Interviewer: The target is a DUF1801 domain-containing protein from Actinomycetota, and the site poses a mixed problem: exposed aromatic and greasy side chains sit among several positively charged ones. A binder has to cover the first without leaving the second unpaired. These are the two chains at the outset.
Target: MRVDASTIPEYFEAAGDRESDLREIDRIITQAAPDLKRQLFVGPSITMIGYGEMTWERPSGSGVWPLLGVALQKHYFAVYVAATRDGVMLAEHYSDRLGKTNNGKSCIRFRRVSDIDETEFANAVTDAVAWAEVQEERFGRNCAVPLLDGTGTE
Starting binder: NGKEFVEKLKEKLEELYEEEYGKISNDEAFFKMVAIFFEVPAEDDDDHEDAYDDVLAEFIIYFILNPDATFQEYVNYLIDLALDEFQ

Predicted complex (target, then binder):
């Protein structure tokens, strides 16, 4: 969802009644992955808090994407996870372990932070970091994950 | 039934793929295709904006995880997902 925010503090304010839940999601991620650069990611249709930064390139275009993204959607939180474990996308891997969630292959959806198993969610975050740490060795050009300062775009 | 969904998905993907694909960015053609098959509205419908975002994210993440993949391979992946859901 597009959100009228240009900074992370503004994004928290935009959450309105859901601000405390969003801050708790952020706390869980930053405690599990303290070395990921947190930044506001402003894409063509999604405004979100991004953790880490990766590049992608296709004949149709290129851009940047976070390793983990937390989006305010109209009726739920969406957590996008751009990582795998044992050949399975992490959101799918955790689909029956996170409590009251509706997972896609790469997306964890829930209405309240109290709906999720905090320990398993932190484990998913830790697994995403582990995946990211070996990417440079594996691909050379594929998923560059700058674990430091970057800006979301496009 | 699931077979009908898969055939409808395939027909719509072939239609979009055969229309002047080079004139439409890969992202635009992809979003139109997915919007038709998953009943995700055009990008101006607020009631389905969340589904559109999740589809966009899945597209980007797929190519991050499969950087050498072609668009056709992604289409085949979507067809396989649809078949698995209707087993």
């Amino acid at each position: 969802m597009r959100v009228d925010a240009s900074t992370i503090p503004e994004y928290f304010e935009a959450a309105g009644d859901r601000e405390s839940d969003l801050r708790e999601i952020d706390r869980i991620i930053t405690q599990a992955a303290p070395d990921l650069k947190r930044q506001l990611f402003v894409g063509p249709s999604i405004t979100m808090i991004g953790y880490g930064e990766m590049t992608w390139e296709r004949p149709s275009g290129s851009g940047v994407w976070p390793l983990l993204g937390v989006a305010l959607q109209k009726h739920y939180f969406a957590v996008y996870v751009a990582a795998t474990r044992d050949g399975v996308m992490l959101a799918e891997h955790y689909s029956d372990r996170l409590g009251k969630t509706n997972n896609g292959k790469s997306c964890i959806r829930f209405r309240r932070v109290s709906d999720i198993d905090e320990t398993e969610f932190a484990n998913a975050v830790t697994d995403a970091v582990a995946w990211a740490e070996v990417q440079e060795e594996r691909f050379g050009r594929n998923c560059a994950v700058p674990l430091l300062d970057g800006t979301g775009t496009e | 039934n699931g077979k009908e969904f898969v055939e409808k998905l395939k027909e719509k993907l072939e239609e979009l793929y055969e229309e002047e694909y080079g004139k439409i960015s890969n992202d635009e053609a992809f979003f139109k295709m997915v919007a038709i098959f998953f009943e995700v509205p055009a990008e101006d419908d607020d009631d389905h904006e969340d589904a559109y975002d999740d589809v966009l994210a899945e597209f980007i993440i797929y190519f991050i995880l499969n950087p050498d993949a072609t668009f056709q391979e992604y289409v085949n992946y979507l067809i396989d997902l649809a078949l698995d859901e209707f087993q």
How does the starting minibinder handle that?

Designer: Mostly with helix 3. Its A57, I60, I61 and I64 lie against the target's W65, with I60 and I64 also reaching W56, while L65 sits by the target's T84, M89 and W131. Acids handle the charge: binder D47 pairs with target K74, and binder D54 with target R109. Every structure and every outcome we discuss is a model's prediction; none is an experimental measurement.

Interviewer: Take the mutant E14Q/N26D/D54N, with changes on helices 1, 2 and 3. How does it compare with the start?

Designer: Computed binding goes up by a large margin, so this mutant becomes the incumbent. D54 hydrogen-bonds to the target's Y76 and Y80 and forms a salt bridge with R109; N54 keeps the hydrogen bonds but, being neutral, loses the salt bridge. Position 14 has no steady contact before or after, and N26's faint touch on target S60 disappears with D26. Next door, the unchanged D27 gains a salt bridge with target R58. That new pairing may help, but three substitutions arrive together and none can be credited alone.

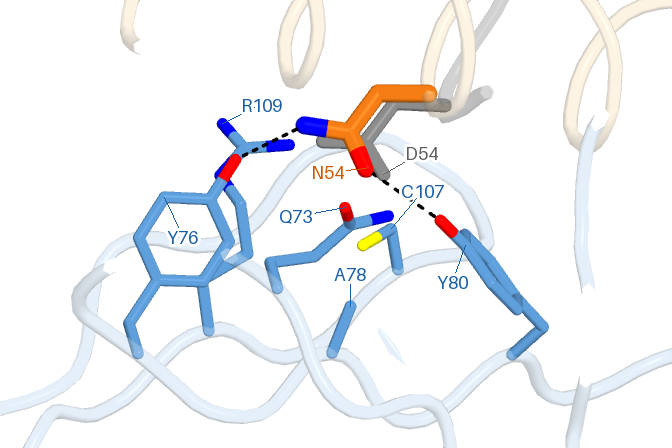
D54N, with the old side chain in gray, the new one in orange, and the target's Q73, Y76, A78, Y80, C107 and R109 in blue. Each close-up shows one of several predicted models, with close polar atoms joined by dashes; the text counts only contacts that most of the models share.

Interviewer: Next, I60L/I61V/L65F reshapes three greasy positions on helix 3. What happens?

Designer: Computed binding goes down, and the incumbent stays. L60 still rests on target W65, as I60 does. V61 keeps W65 and S106 but loses A82, perhaps because valine is smaller than isoleucine. F65 retains L65's neighbors A82, A83, M89 and W131 and adds T84 and F139, yet position 65 loses its backbone hydrogen bond to target R138. More greasy contact at one position does not rescue the mutant.

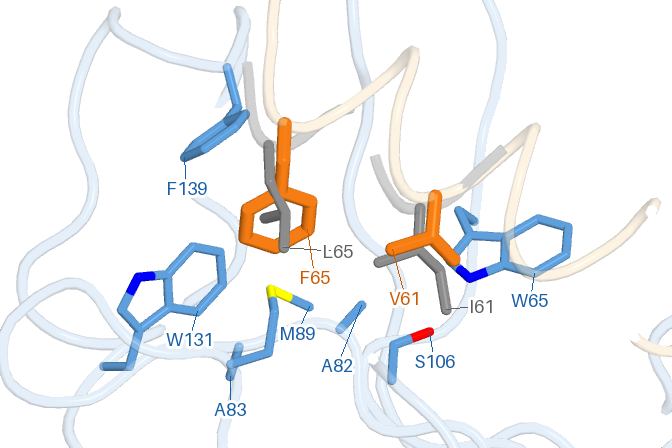
L65F and I61V beside the target's W65, A82, A83, M89, S106, W131 and F139.

Interviewer: And D27E/I61L/L65H, which lengthens an acid on helix 2 and changes two greasy residues on helix 3?

Designer: Computed binding goes down sharply against the incumbent, which is retained. The model finds no docked arrangement it trusts, so the new side chains' contacts can't be read. At stake are D27's salt bridge with target R58, I61's packing against W65, A82 and S106, and L65's place among A82, A83, M89 and W131. Histidine is more polar than leucine, so H65 is plausibly a poor match for that last group.

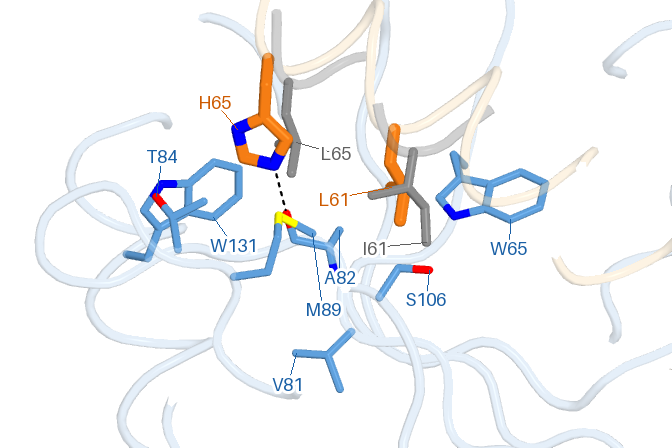
L65H and I61L near the target's W65, V81, A82, T84, M89, S106 and W131.

Interviewer: What about D46E/E58V/I61F, all on helix 3?

Designer: Another steep fall: computed binding goes far down, and the incumbent is unchanged. Again there is no reliable pose to inspect. In the incumbent, D46 pairs with target K74 and hydrogen-bonds to H75, while E58 hydrogen-bonds to the backbone of K105 and S106. I61 packs against W65, A82 and S106. Valine's side chain cannot hydrogen-bond, so V58 probably costs something, though the other two changes may too.

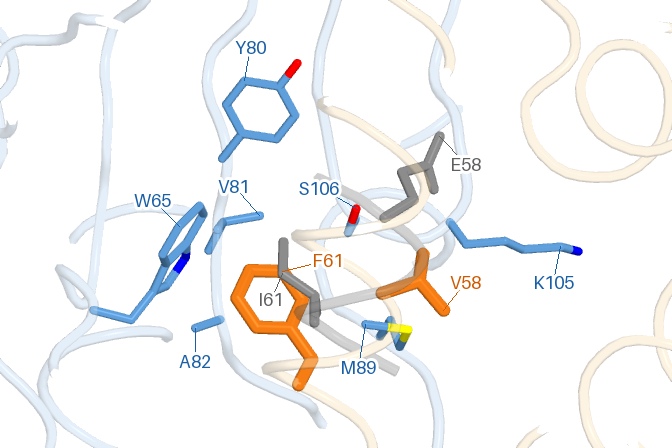
I61F and E58V with the target's W65, Y80, V81, A82, M89, K105 and S106.

Interviewer: Now D27N/A57S/I60M, one change on helix 2 and two on helix 3. Does the incumbent survive?

Designer: It does; computed binding goes well down. S57 touches target W65 and Y80 just as A57 does, and M60 keeps W65 while adding W56. The visible damage is at position 27: D27 has a salt bridge with target R58 and packs against R58 and S60, whereas N27 holds neither residue steadily. Losing that whole attachment may explain the drop, but the mutant doesn't isolate it.

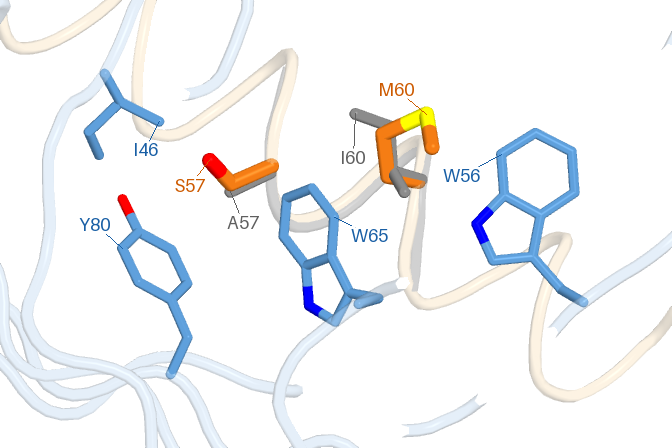
A57S and I60M against the target's I46, W56, W65 and Y80.

Interviewer: D27Y/D50E/E58H puts two ring-bearing side chains where acids were, and lengthens a third acid. The result?

Designer: Computed binding goes down by a wide margin, leaving the incumbent in place. Y27 has no steady contact, so the link to target R58 and S60 is gone. E50 stays against Q73 and Y76, as D50 does. H58 gives up E58's hydrogen bonds to the backbone of K105 and S106 and its packing on G104, S106 and C107, resting on M89 and K105 instead. The lost hydrogen bonds may matter, but the whole binder also shifts, which blurs the comparison.

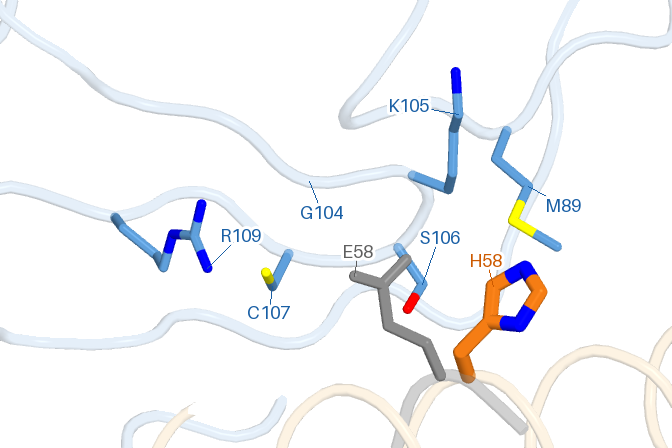
E58H and the target's M89, G104, K105, S106, C107 and R109.

Interviewer: And D27F/A57R/I61V, which places a large charged residue in the middle of helix 3?

Designer: Down it goes, far below the incumbent, which carries on. No dependable pose emerges, so only the old contacts are known: D27 on target R58 and S60, A57 against W65 and Y80, and I61 against W65, A82 and S106. Arginine is much larger than alanine and charged, so R57 likely fits poorly beside those two aromatics. The other substitutions could contribute as well.

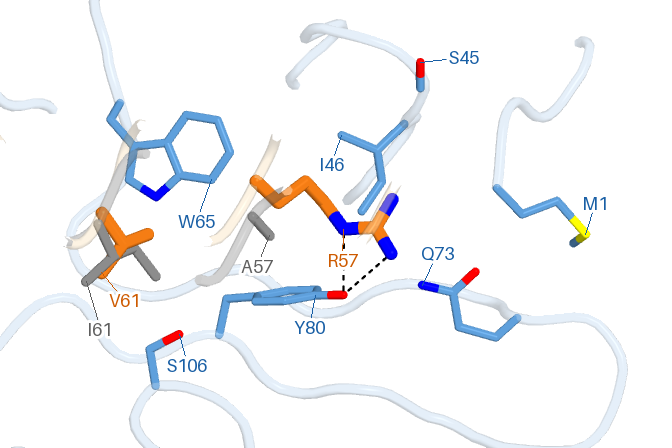
I61V and A57R around the target's M1, S45, I46, W65, Q73, Y80 and S106.

Interviewer: Consider E15K/D46G/E58Q, with one change on helix 1 and two on helix 3.

Designer: Computed binding drops a long way, and the incumbent holds. Position 15 makes no steady contact with either residue. G46 has no side chain to replace D46's salt bridge with target K74 or its hydrogen bond to H75. Q58 merely grazes S106, without E58's hydrogen bonds to the backbone of K105 and S106. Weakening both polar attachments at once may be the problem, but the two effects can't be separated here.

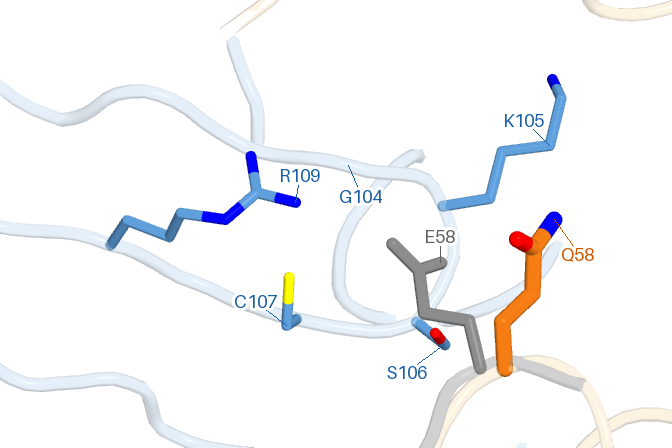
E58Q facing the target's G104, K105, S106, C107 and R109.

Interviewer: F38Y/E58G/E85A touches helices 2, 3 and 4. Better or worse than the incumbent?

Designer: Much worse; computed binding goes steeply down and the incumbent remains. Y38's backbone hydrogen-bonds to target R109, where F38 only skims P44 and S45. Against that, G58 keeps just a faint touch on S106, and A85 loses E85's salt bridge with R109. Removing two acidic side chains that hold the target is a reasonable explanation, with no way to weigh one against the other.

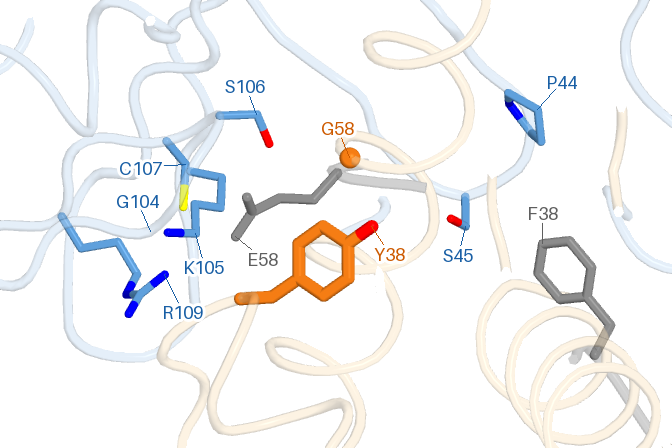
E58G and F38Y near the target's P44, S45, G104, K105, S106, C107 and R109.

Interviewer: Y52H/A57S/E58Q brings back two substitutions we have met, in new company. What now?

Designer: Computed binding goes up clearly, and this mutant becomes the new incumbent. Position 52 has no steady contact before or after. S57 keeps A57's packing on target W65 and Y80. This time Q58 preserves the hydrogen bonds to the backbone of K105 and S106, still packs on S106 and C107, and exchanges G104 for Y80. Glutamine is neutral but can still hydrogen-bond, which may be why it works here. Elsewhere, F38 gains S45 and L56 gains P44. The gain belongs to the combination.

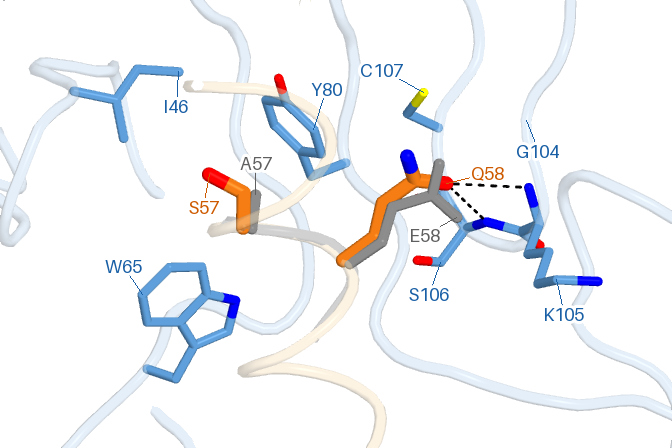
E58Q and A57S beside the target's I46, W65, Y80, G104, K105, S106 and C107.

Interviewer: Against this new incumbent, D50E/F63Y/D80L alters two helix 3 positions and one on helix 4. Any effect?

Designer: Computed binding stays about level, so the incumbent is kept. E50 still packs on target Q73 and Y76 and hydrogen-bonds to the backbone of K74; it adds bonds to H75 but loses the backbone hydrogen bond to Q73. Y63 repeats F63's contacts with W56 and R58. L80 packs on K105, which D80 only brushes. Meanwhile D27 and E49 lose their salt bridges with R58 and K74, so gains and losses may roughly cancel.

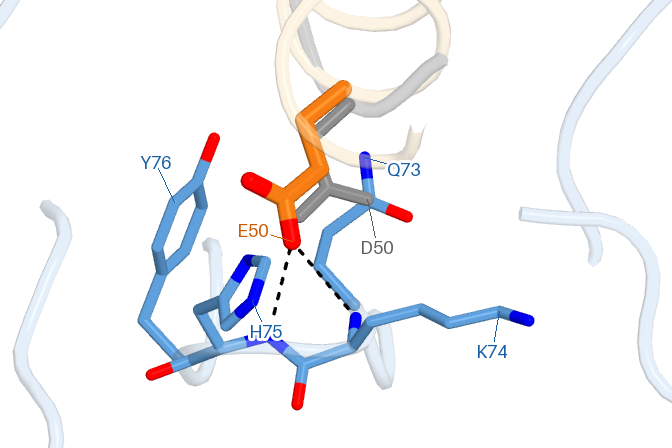
D50E with the target's Q73, K74, H75 and Y76.

Interviewer: D27Y/N54Y/I61M introduces two tyrosines and a methionine. How does it fare?

Designer: Poorly: computed binding goes far down, and the incumbent stands. Y27 still packs on target R58 and S60 but lacks D27's salt bridge and hydrogen bond. Y54 exchanges N54's hydrogen bonds to Y76 and Y80 for packing on Y80, C107 and R109, plus a bond to the backbone of G104. M61 keeps all of I61's contacts and adds Y80. The contact picture doesn't account for so large a drop, though bulky tyrosine may suit position 54 less well than compact asparagine.

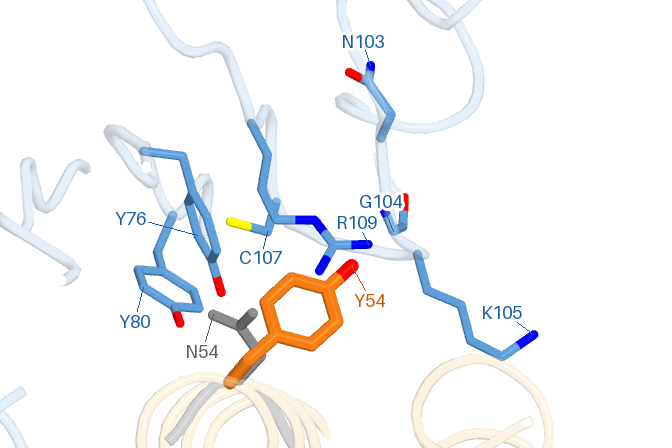
N54Y amid the target's Y76, Y80, N103, G104, K105, C107 and R109.

Interviewer: What does E49D/D50W/S57Y do, with two aromatic rings added along helix 3?

Designer: It sends computed binding sharply down, so nothing is carried forward. D49 loses E49's salt bridge with target K74. W50 packs only on Y76, abandoning D50's hydrogen bonds to Q73 and the backbone of K74. Y57 hydrogen-bonds to S45 and packs on I46, W65 and Y80, more than S57 manages. Tryptophan carries no negative charge to offer near K74, a likely weakness that Y57's extra contacts don't offset.

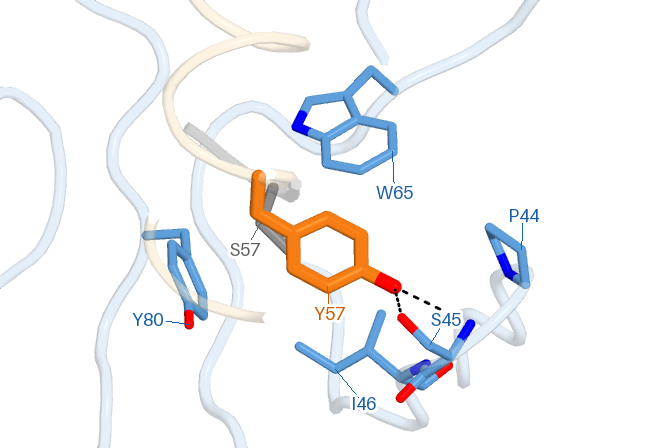
S57Y surrounded by the target's P44, S45, I46, W65 and Y80.

Interviewer: Then D27S/F63M/D80W, spread over helices 2, 3 and 4?

Designer: Computed binding is essentially unchanged, and the incumbent keeps its place. S27 loses the salt bridge with target R58 but packs on it and still hydrogen-bonds to S60, now including its backbone. M63 reproduces F63's contacts with W56 and R58, and W80 packs on K105. Serine is small and polar, so keeping the link to S60 may help compensate for the missing charge.

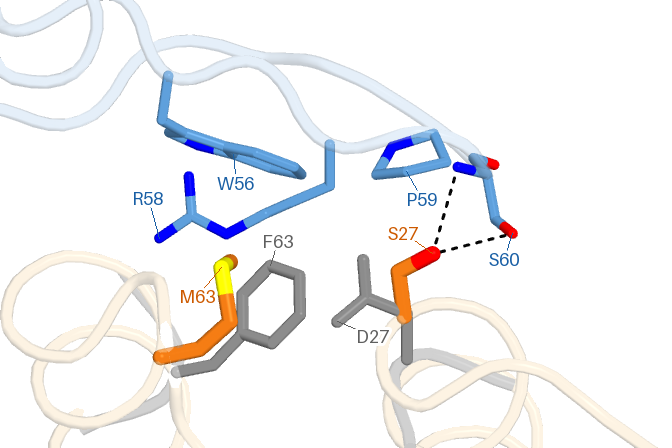
D27S and F63M along the target's W56, R58, P59 and S60.

Interviewer: F31L/Q58A/D84E trims two side chains and lengthens an acid. Where does that leave us?

Designer: With the same incumbent, because computed binding goes down. A58 grazes target S106 and loses Q58's hydrogen bonds to the backbone of K105 and S106, as well as its packing on Y80 and C107. L31 only brushes S60, losing F31's light touch on W56, and E84 makes faint contacts around K105. Alanine's side chain cannot hydrogen-bond, which plausibly accounts for part of the fall.

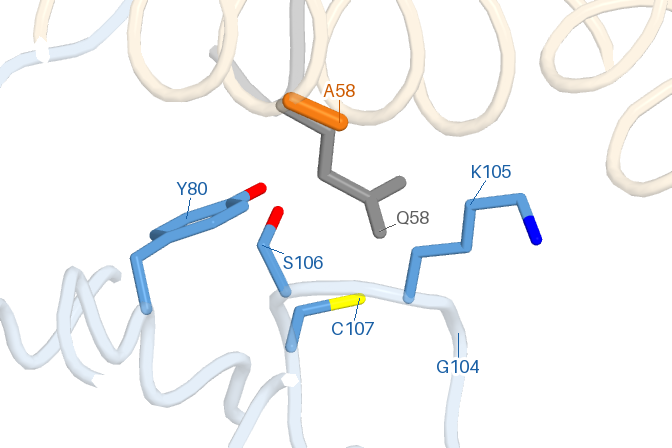
Q58A by the target's Y80, G104, K105, S106 and C107.

Interviewer: I60V/I61L/L81I exchanges one greasy residue for another at each position. Is that harmless?

Designer: Not by this prediction: computed binding goes down and the incumbent stays. V60 keeps target W65 but loses P44. L61 holds only A82, without I61's contacts to W65 and S106, while I81 still packs on K105. Leucine and isoleucine are equally greasy but differently shaped, so shape may matter at 61. S57 also loses W65, and Q58 loses Y80 and S106.

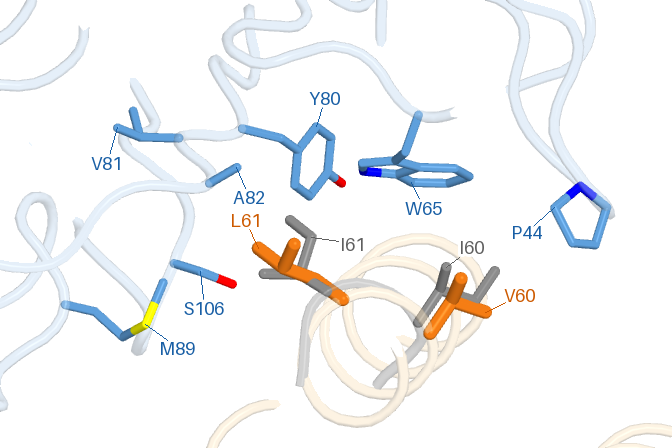
I61L and I60V among the target's P44, W65, Y80, V81, A82, M89 and S106.

Interviewer: And D46G/S57T/Y74H, on helices 3 and 4?

Designer: Computed binding holds steady, with no reason to replace the incumbent. G46 barely reaches target K74 and H75 and loses D46's hydrogen bond to H75. T57 matches S57 on W65 and Y80, and H74 drops a faint touch on R58. E49 now packs on K74 and D53 hydrogen-bonds to Q73, which may make up for the loss at 46.

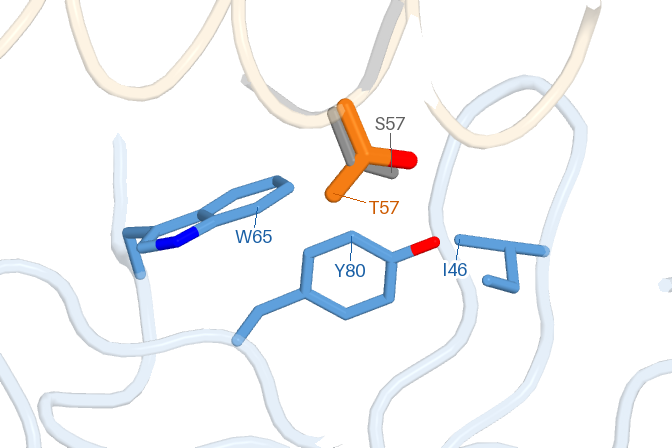
S57T next to the target's I46, W65 and Y80.

Interviewer: So which design is best overall, and what does this target want?

Designer: The best is the incumbent created by Y52H/A57S/E58Q on top of E14Q/N26D/D54N, predicted to be far better than the start.
Final binder: NGKEFVEKLKEKLQELYEEEYGKISDDEAFFKMVAIFFEVPAEDDDDHEDAHDNVLSQFIIYFILNPDATFQEYVNYLIDLALDEFQ

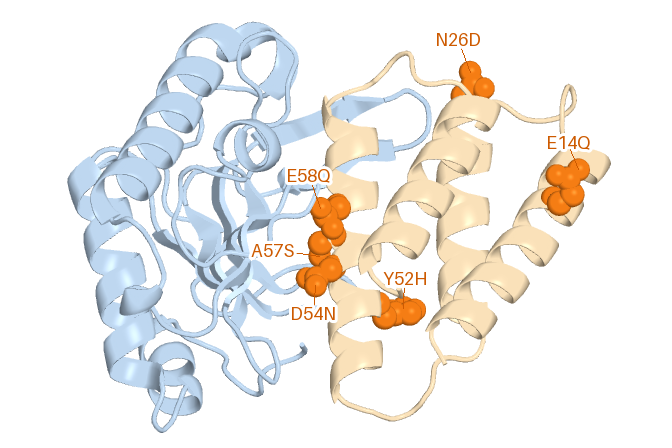
The whole final complex, target in pale blue and binder in pale orange, with the side chains that differ from the start as orange spheres.

Designer: The predictions favor a greasy stripe on helix 3. I60, I61 and I64 cover target W65, and L65 sits among A82, M89, W131 and F139. Keep isoleucine at 61: valine, leucine, phenylalanine and methionine all appear only in mutants that fall, though always with other changes. Leucine looks preferable at 65, while 63 accepts phenylalanine, tyrosine or methionine.

Beside that stripe, position 57 wants something small against W65 and Y80; alanine, serine and threonine all fit, while arginine and tyrosine appear only in losing mutants. Position 58 wants a side chain that hydrogen-bonds to the backbone of K105 and S106. Glutamine does this in the best design, but not in every context, and valine, histidine, glycine and alanine all coincide with losses. Asparagine at 54 keeps the bonds to Y76 and Y80 without a charge.

Around the edge, acids suit the basic residues: D50 or E50 near K74, and E85 with R109. D27 pairs with R58, though serine is tolerated there; glutamate, asparagine, tyrosine and phenylalanine all accompany steep losses. D46 seems dispensable in the final setting. The main things to avoid are bulk at 57 and losing the hydrogen bonds at 58, with the caution that substitutions made together leave each one's share uncertain.